The starting design was a 64-residue helical minibinder that lay along a strand and its neighboring loops in a bacterial dTTP/UTP pyrophosphatase. All structures and binding effects described here came from calculation rather than experiment.

Target sequence: MKQHCTVILGSSSPRRKELLQAWGIDCEIMVPVEGEMLDDGDPVATVEAIAKSKMASLQRLENHVYITADTIVHADGRLLGKPSSVEHAREMIAFLSGRRHVVSTAFVVAGVGEVLRTVHTQVWMQEIPGSWINMYLERASFFDKAGGYGIQEHAGVFVEKVEGSLTNVIGLPMLELMQSLEAVGAISF

Starting binder sequence: SYEERVAAAMAEAKRMADSGEVTLEELDEEYDAYYEIGDFDDPGQRDYFNHILILKLLLREKQQ

Backbone model:
């Protein structure tokens, strides 16, 4: 894989940076203006609007490729963003317990051309006893994660099944993202 | 305007690179440190962090 330009990740998520680096994509971080999530909106329209809004907030230099993204967890008509407190995170995880939810990420890749894609992954959670939720919250970093959990940070023990992109659940759907980076000429194989 | 401030920041970064006031090594160190400890919910800290990146990118281009 060859990288042909500087890639700017418009996200402060360490997980998104790590995913890019693991695939050999060197990137620099520019922090976007964060969008506001509404609890009762259409999940696809919401996540796409926020990813686009983040891109619009970035200062762009020529010959650079920019990536923005937004991730939302949703189940049974409820949208779950980042928790506002420990108590909020506990309630979110309790809500997801024993339930199927969808992780939806929209990303924008902008360079000479622009690509918007939205990727969905289904996740089935085991029944999680309340004492185990408390134990997880004592050990994990969760404030920066939609739904209050990180599958790669101990919450993987609670997952029964994943259908679709696992990297999407971590923070970025890497197959679709690399296809888009190739399409705009940022990388080649 | 924002565009005017951005253009002024870019011109200043070029002058700083020409003068030797700031090196890429110093900017890399500041960028990495700020990434670890900055409060990016604060617009001032976010804008400062992004300004460091812009300076780094402009200096890299001049050194090519």
């Amino acid at each position: 894989m060859k990288q042909h330009c500087t890639v700017i990740l418009g996200s402060s998520s360490p997980r998104r940076k790590e995913l890019l680096q693991a695939w050999g994509i060197d990137c620099e971080i520019m922090v976007p203006v964060e969008g506001e999530m509404l609890d009762d909106g259409d999940p696809v329209a919401t996540v796409e609007a926020i990813a686009k809004s983040k891109m619009a907030s970035l200062q762009r230099l020529e010959n650079h490729v920019y990536i923005t993204a937004d991730t939302i967890v949703h189940a049974d008509g409820r949208l779950l963003g980042k928790p506002s407190s420990v108590e909020h995170a506990r309630e979110m995880i309790a809500f997801l317990s024993g339930r199927r939810h969808v992780v939806s990420t929209a990303f924008v890749v902008a360079g000479v051309g622009e690509v918007l894609r939205t990727v969905h992954t289904q996740v089935w959670m085991q029944e999680i006893p309340g004492s185990w939720i408390n134990m997880y919250l004592e050990r994990a970093s969760f404030f920066d994660k939609a739904g209050g959990y990180g599958i790669q940070e101990h919450a993987g023990v609670f997952v029964e099944k994943v259908e679709g992109s696992l990297t999407n659940v971590i923070g970025l759907p890497m197959l679709e993202l690399m296809q888009s980076l190739e399409a705009v000429g940022a990388i080649s194989f | 305007s924002y565009e005017e401030r951005v253009a002024a920041a870019m011109a200043e970064a070029k002058r700083m690179a020409d003068s030797g006031e700031v090196t890429l090594e110093e900017l890399d160190e500041e960028y990495d440190a700020y990434y670890e400890i900055g409060d990016f919910d604060d617009p001032g800290q976010r804008d400062y962090f992004n300004h460091i990146l812009i300076l780094k990118l402009l200096l890299r281009e001049k050194q090519q």

The binder's third helix supplied most of the interface. Its Arg46, Phe49, Asn50, Leu53 and Ile54 covered the target's Glu28–Ile29–Met30–Val31 stretch, Lys56 and Arg60 formed salt bridges with target Glu28, and Leu57 reached target Leu61 and His64. Binder Tyr31 and Asn50 hydrogen-bonded to the backbone of target Ile29 and Val31, respectively. On the first helix, Val6 and Met10 rested against target Gln59 and Leu61. Each design was compared with the parent sequence, meaning the best one up to that point.

The first substitution, R46L, replaced a third-helix arginine that lay against target Val31. Predicted affinity was essentially unchanged, and the parent sequence stayed. The leucine touched target Val31 and Val33, while binder Met10 gained contact with target Gln59 and Phe49 lost target Ile29. The arginine had probably contributed through its aliphatic stem, which leucine could mimic.

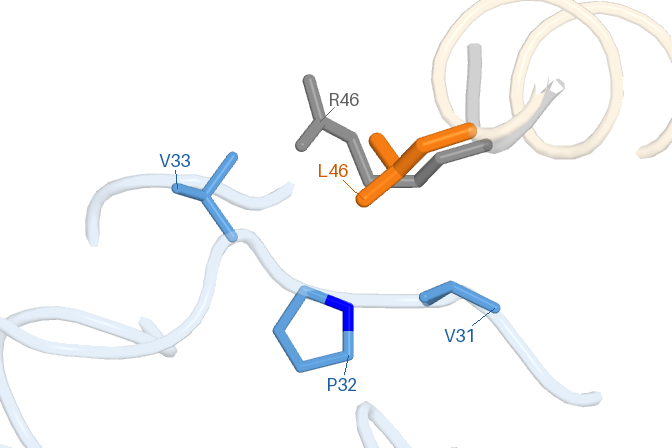
R46L beside target Val31, Pro32 and Val33, with the old side chain in gray, the new one in orange and target residues in blue. The close-ups each come from a single predicted structure, whose polar contacts are dashed; the text counts only contacts that most of the models share.

Y35I and F49L were made together. Tyr35, on the second helix, had packed against target Lys17 and Ile29, and Phe49 against target Ile29 and Val31. The pair was strongly disfavored by the calculation, which could not place the binder reliably. Smaller aliphatic side chains may have covered target Ile29 less well than the rings, though either substitution could have been responsible.

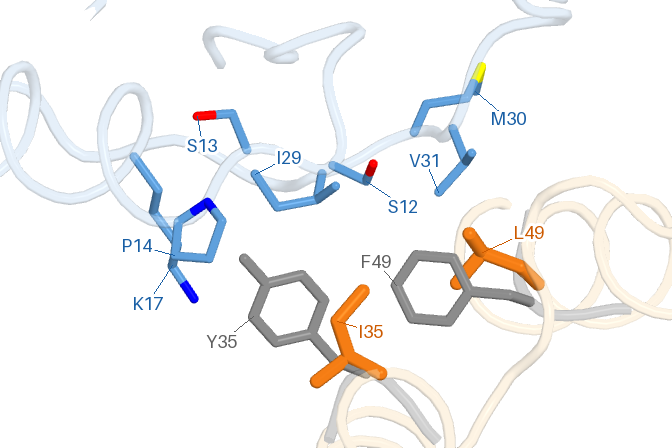
Y35I and F49L laid onto the parent's pose, near target Lys17, Ile29 and Val31.

Y2F removed the hydroxyl from a first-helix tyrosine that had no consistent contact with the target. This design was a far poorer predicted binder, with no dependable pose. The starting contacts did not explain so large an effect.

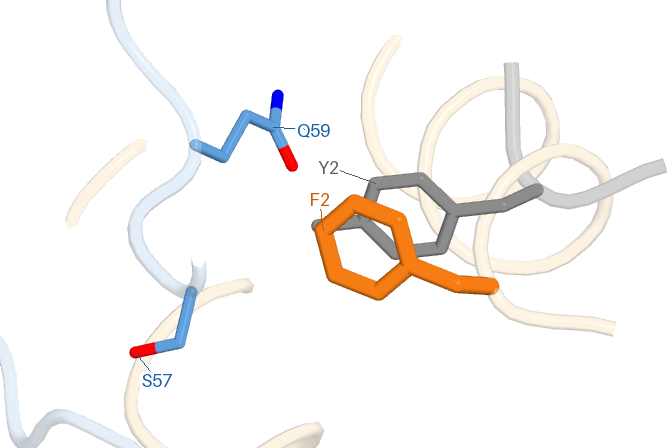
Y2F superimposed on the parent's pose, with target Ser57 and Gln59.

R60D reversed the charge of a third-helix residue that paired with target Glu28. Predicted affinity was much lower, and the binding mode became uncertain. A likely reason was that a short acidic side chain now faced a carboxylate, replacing attraction with repulsion.

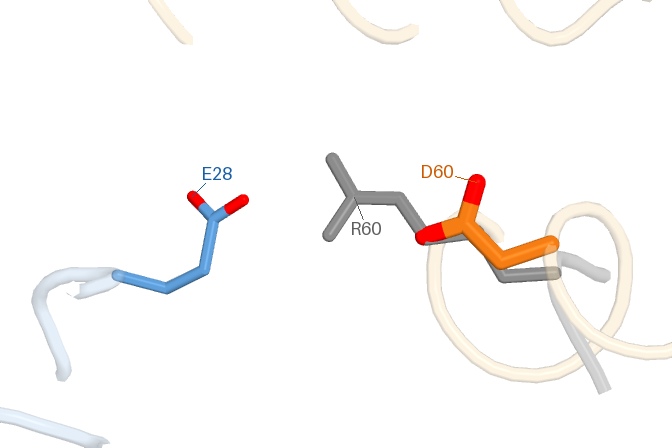
R60D placed on the parent's pose, with target Glu28.

The next design combined I54V and L57R on the third helix. Ile54 had touched target Met30 and Gln59, and Leu57 target Leu61 and His64. The calculation favored it, and it became the parent sequence. Val54 kept only the Gln59 contact, whereas Arg57 packed against target Thr6, Leu61 and His64, hydrogen-bonded to Thr6 and His64, and formed a salt bridge with Glu28. Binder Leu58 also came against target Leu61, and Arg60 gave up its salt bridge. Arginine plausibly suited this mixed surface by offering a nonpolar stem and a charged, hydrogen-bonding tip, but its effect was not separated from that of the valine.

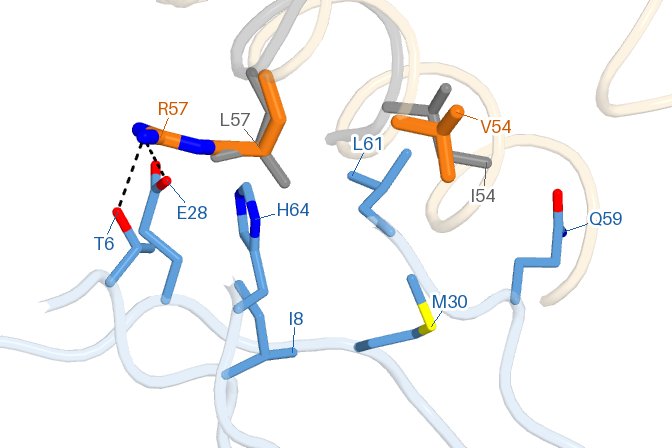
L57R and I54V among target Thr6, Glu28, Met30, Gln59, Leu61 and His64.

F40E and R46Y changed a loop residue and a third-helix residue that both leaned on target Val31. The design was expected to be a much weaker binder and had no reliable placement. Glutamate would be a poor cover for a valine, and tyrosine may have been too bulky at position 46. The pairing left their separate effects unknown.

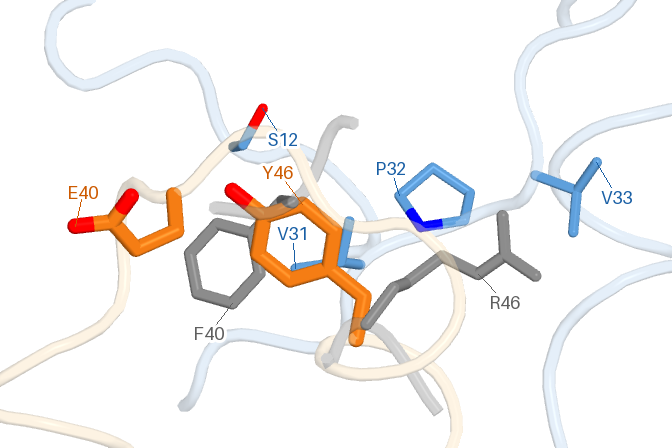
R46Y and F40E near target Ser12, Val31, Pro32 and Val33.

M16K put a charge on the first helix, where the methionine had made no lasting contact with the target. It was level with the parent sequence by the score and was not retained. The lysine also stayed clear of the target, which probably explained the tolerance.

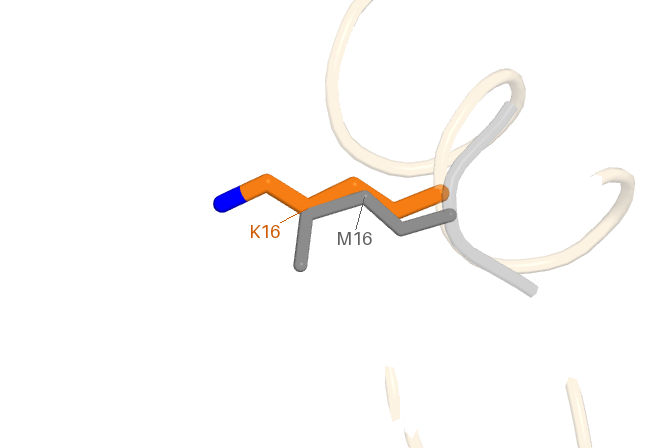
M16K, with no target residue close enough to be drawn.

Y2F was then paired with L53I. In the current parent, Tyr2 packed against target Ser57 and hydrogen-bonded to its backbone, while Leu53 lay on target Ile8, Glu28 and Met30. This combination was far inferior by the score. Phe2 still touched Ser57 but lost the hydrogen bond, and Ile53 no longer reached Ile8. Branching close to the backbone may have given isoleucine the wrong shape for this site. However, Y2F alone had been strongly disfavored in the earlier parent, so the loss could not be assigned to L53I.

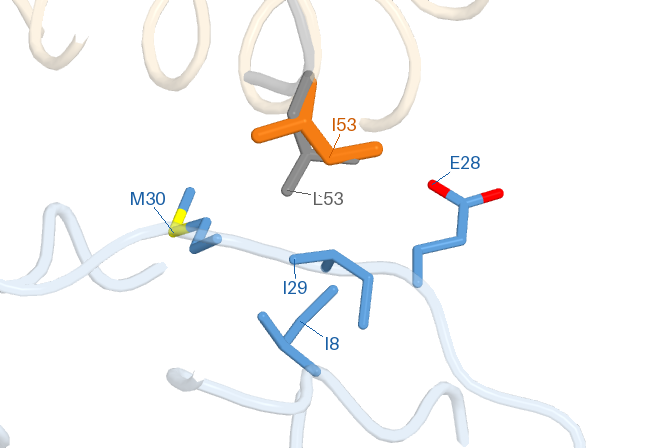
L53I with target Ile8, Glu28, Ile29 and Met30.

N50M and R57Y altered two polar residues of the third helix. Asn50 had packed against target Met30 and Val31 and bonded to the Val31 backbone, and Arg57 had engaged target Thr6, Glu28, Leu61 and His64. Predicted affinity fell sharply, and no trustworthy pose emerged. Methionine could not reproduce the amide's hydrogen bond, nor tyrosine the salt bridge, and either loss may have mattered.

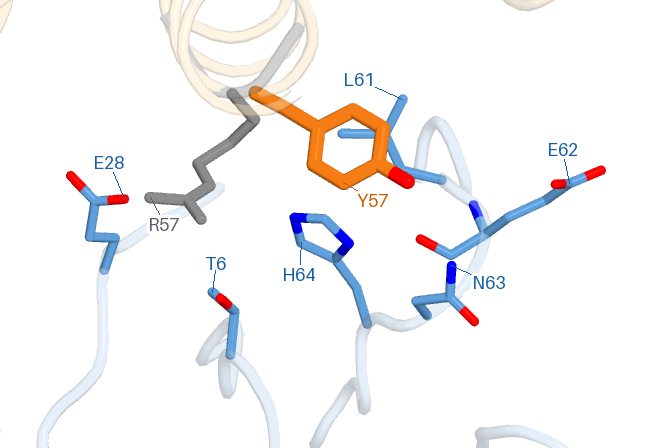
R57Y overlaid on the parent's pose, near target Thr6, Glu28, Leu61 and His64.

A9R lengthened a first-helix residue that had no regular contact with the target. The calculation showed no clear preference, so the parent sequence was kept. The arginine only grazed target Gln59, apparently too lightly to matter.

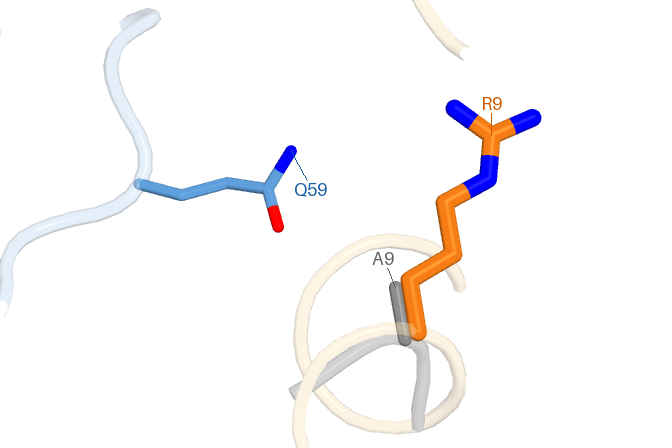
A9R beside target Gln59.

L58F enlarged the third-helix leucine that rested on target Leu61. The result was a poorer predicted binder. Phenylalanine held no persistent contact with the target, suggesting that its rigid ring could not settle where the leucine had fitted.

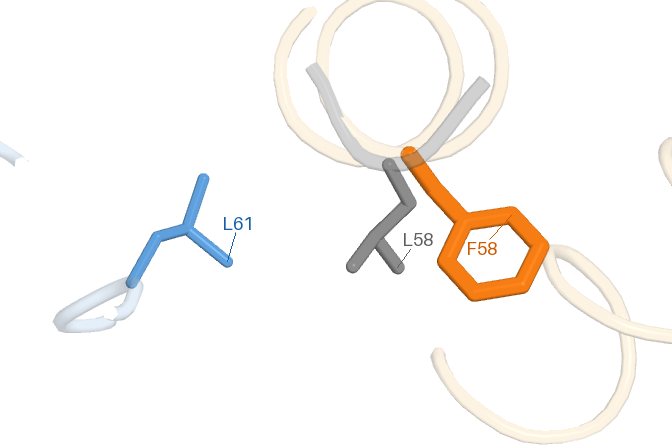
L58F beside target Leu61.

N50L and R57T revisited the asparagine bonded to the backbone of target Val31 and the arginine spanning target Thr6, Glu28, Leu61 and His64. The calculation heavily disfavored this design and gave it no convincing pose. Leucine is close to asparagine in size but has no side-chain hydrogen-bonding group, and threonine is short and uncharged. As with the methionine and tyrosine, lost polar interactions were a plausible cause, without either position being singled out.

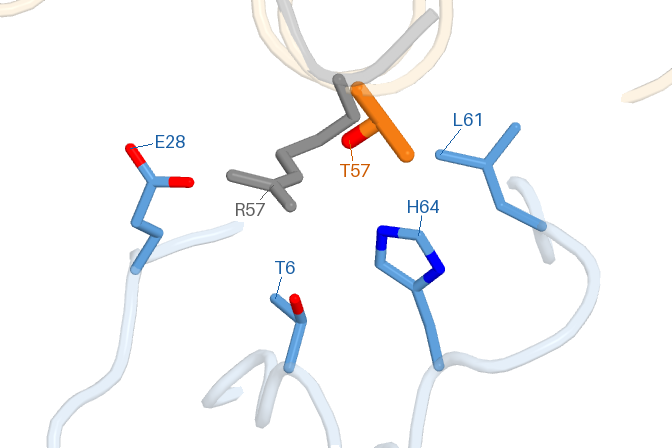
R57T laid onto the parent's pose, with target Thr6, Glu28, Leu61 and His64.

F40Y added a hydroxyl to the loop phenylalanine lying against target Val31. Predicted affinity was lower. The tyrosine still packed on Val31, so the contacts offered no clear explanation. The hydroxyl may have been partly buried without a partner.

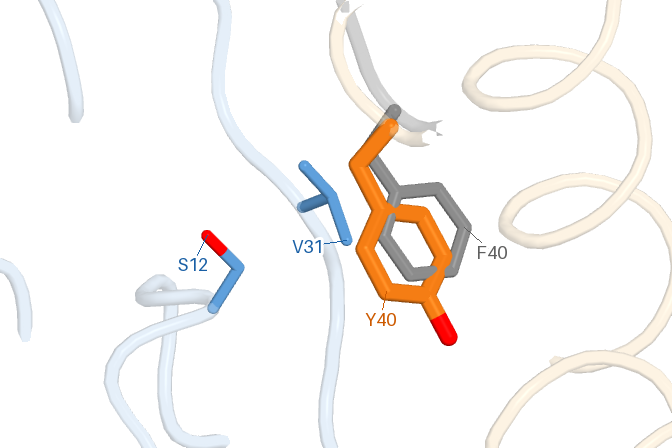
F40Y with target Ser12 and Val31.

Y31F took the hydroxyl off the second-helix tyrosine that hydrogen-bonded to the backbone of target Ile29. This design was expected to be a far weaker binder. The remaining ring only brushed Ile29. Since nothing else had been substituted, the hydrogen bond to the target strand was very likely an important anchor.

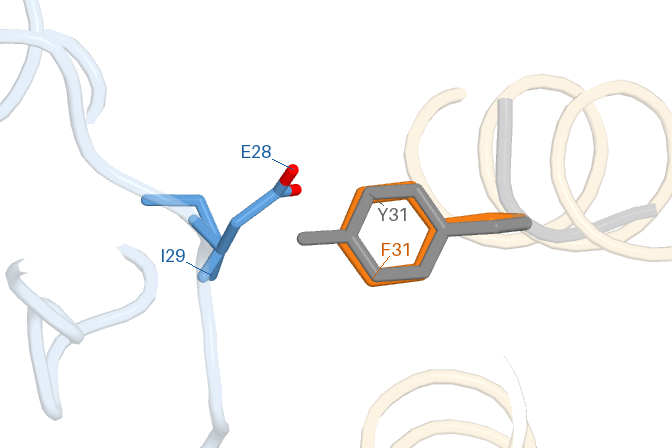
Y31F with target Glu28 and Ile29.

E26D shortened an acidic residue on the second helix that had no sustained contact with the target. The design was superior by the score and became the parent sequence. The aspartate made no such contact either, so any benefit was presumably indirect and its source remained unclear.

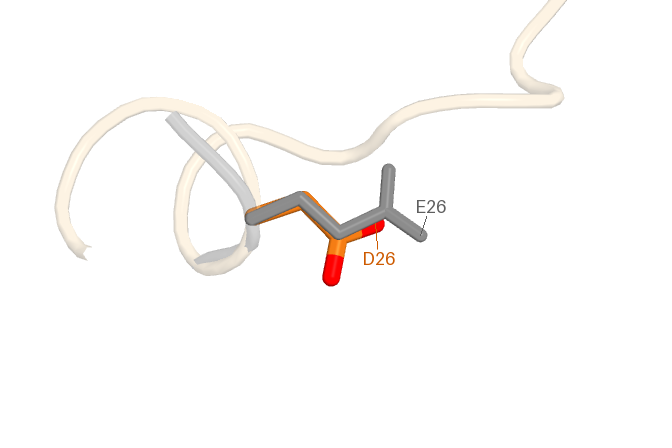
E26D, with no target residue near enough to be shown.

A13L and Q45F introduced larger hydrophobic side chains on the first and third helices, at positions that had not consistently touched the target. This design was a better predicted binder, and both substitutions were kept. Neither new residue engaged the target, but binder Phe40 gained a contact with target Ser12. Altered packing within the binder may have repositioned that loop, although neither substitution was tested alone.

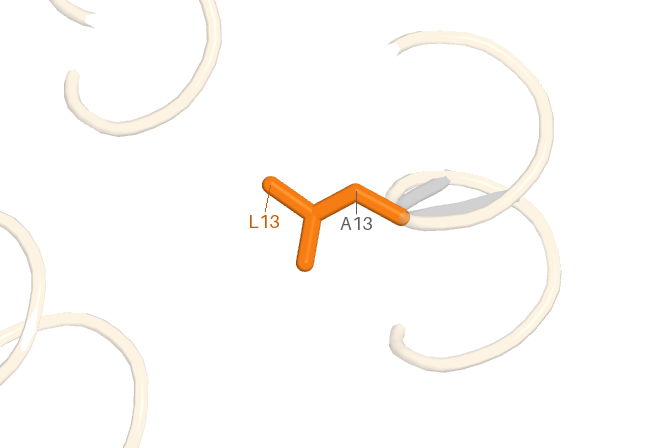
A13L, with no target residue within drawing range.

That design was the best overall, carrying A13L, E26D, Q45F, I54V and L57R. Its predicted affinity was far higher than that of the starting design, and its interface was modelled with confidence.

Final binder sequence: SYEERVAAAMAELKRMADSGEVTLEDLDEEYDAYYEIGDFDDPGFRDYFNHILVLKRLLREKQQ

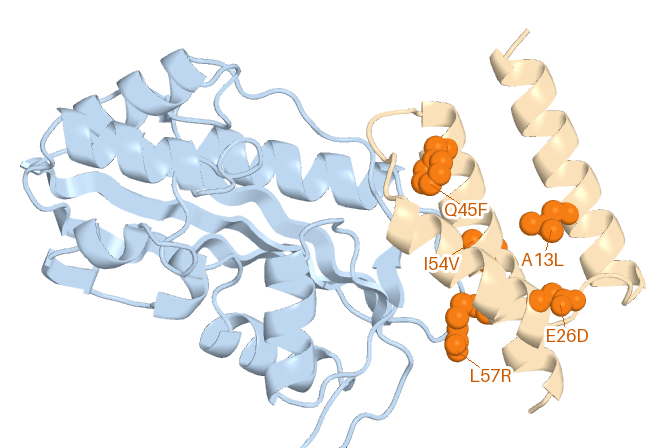
The whole final complex, with the target in pale blue, the binder in pale orange and the side chains that differ from the start as orange spheres.

Taken together, the predictions favored a binder that hydrogen-bonded to the target's backbone at Ile29 and Val31 and surrounded those bonds with nonpolar packing. Binder Tyr31 was the best-supported anchor, while the case for Asn50 rested on paired substitutions. Aromatic residues at binder positions 35, 40 and 49 covered target Ile29 and Val31, with phenylalanine preferred to tyrosine at 40. Leu53 lay over target Ile8 and Met30, Val54 met target Gln59, and leucine suited target Leu61 better than phenylalanine at position 58. Position 46 accepted either arginine or leucine.

Around target Glu28, the predictions favored long basic side chains: Lys56 formed a salt bridge there, as did Arg57, which also hydrogen-bonded to target Thr6 and His64. Binder Glu61 bonded to His64 as well, while binder Asp28 sat near the like charge of target Glu28, a possible liability that went untested. The predictions argued against an aspartate at position 60, against removing the hydroxyl of Tyr31 or Tyr2, and against replacing Asn50 and Arg57 together with residues unable to make their polar contacts.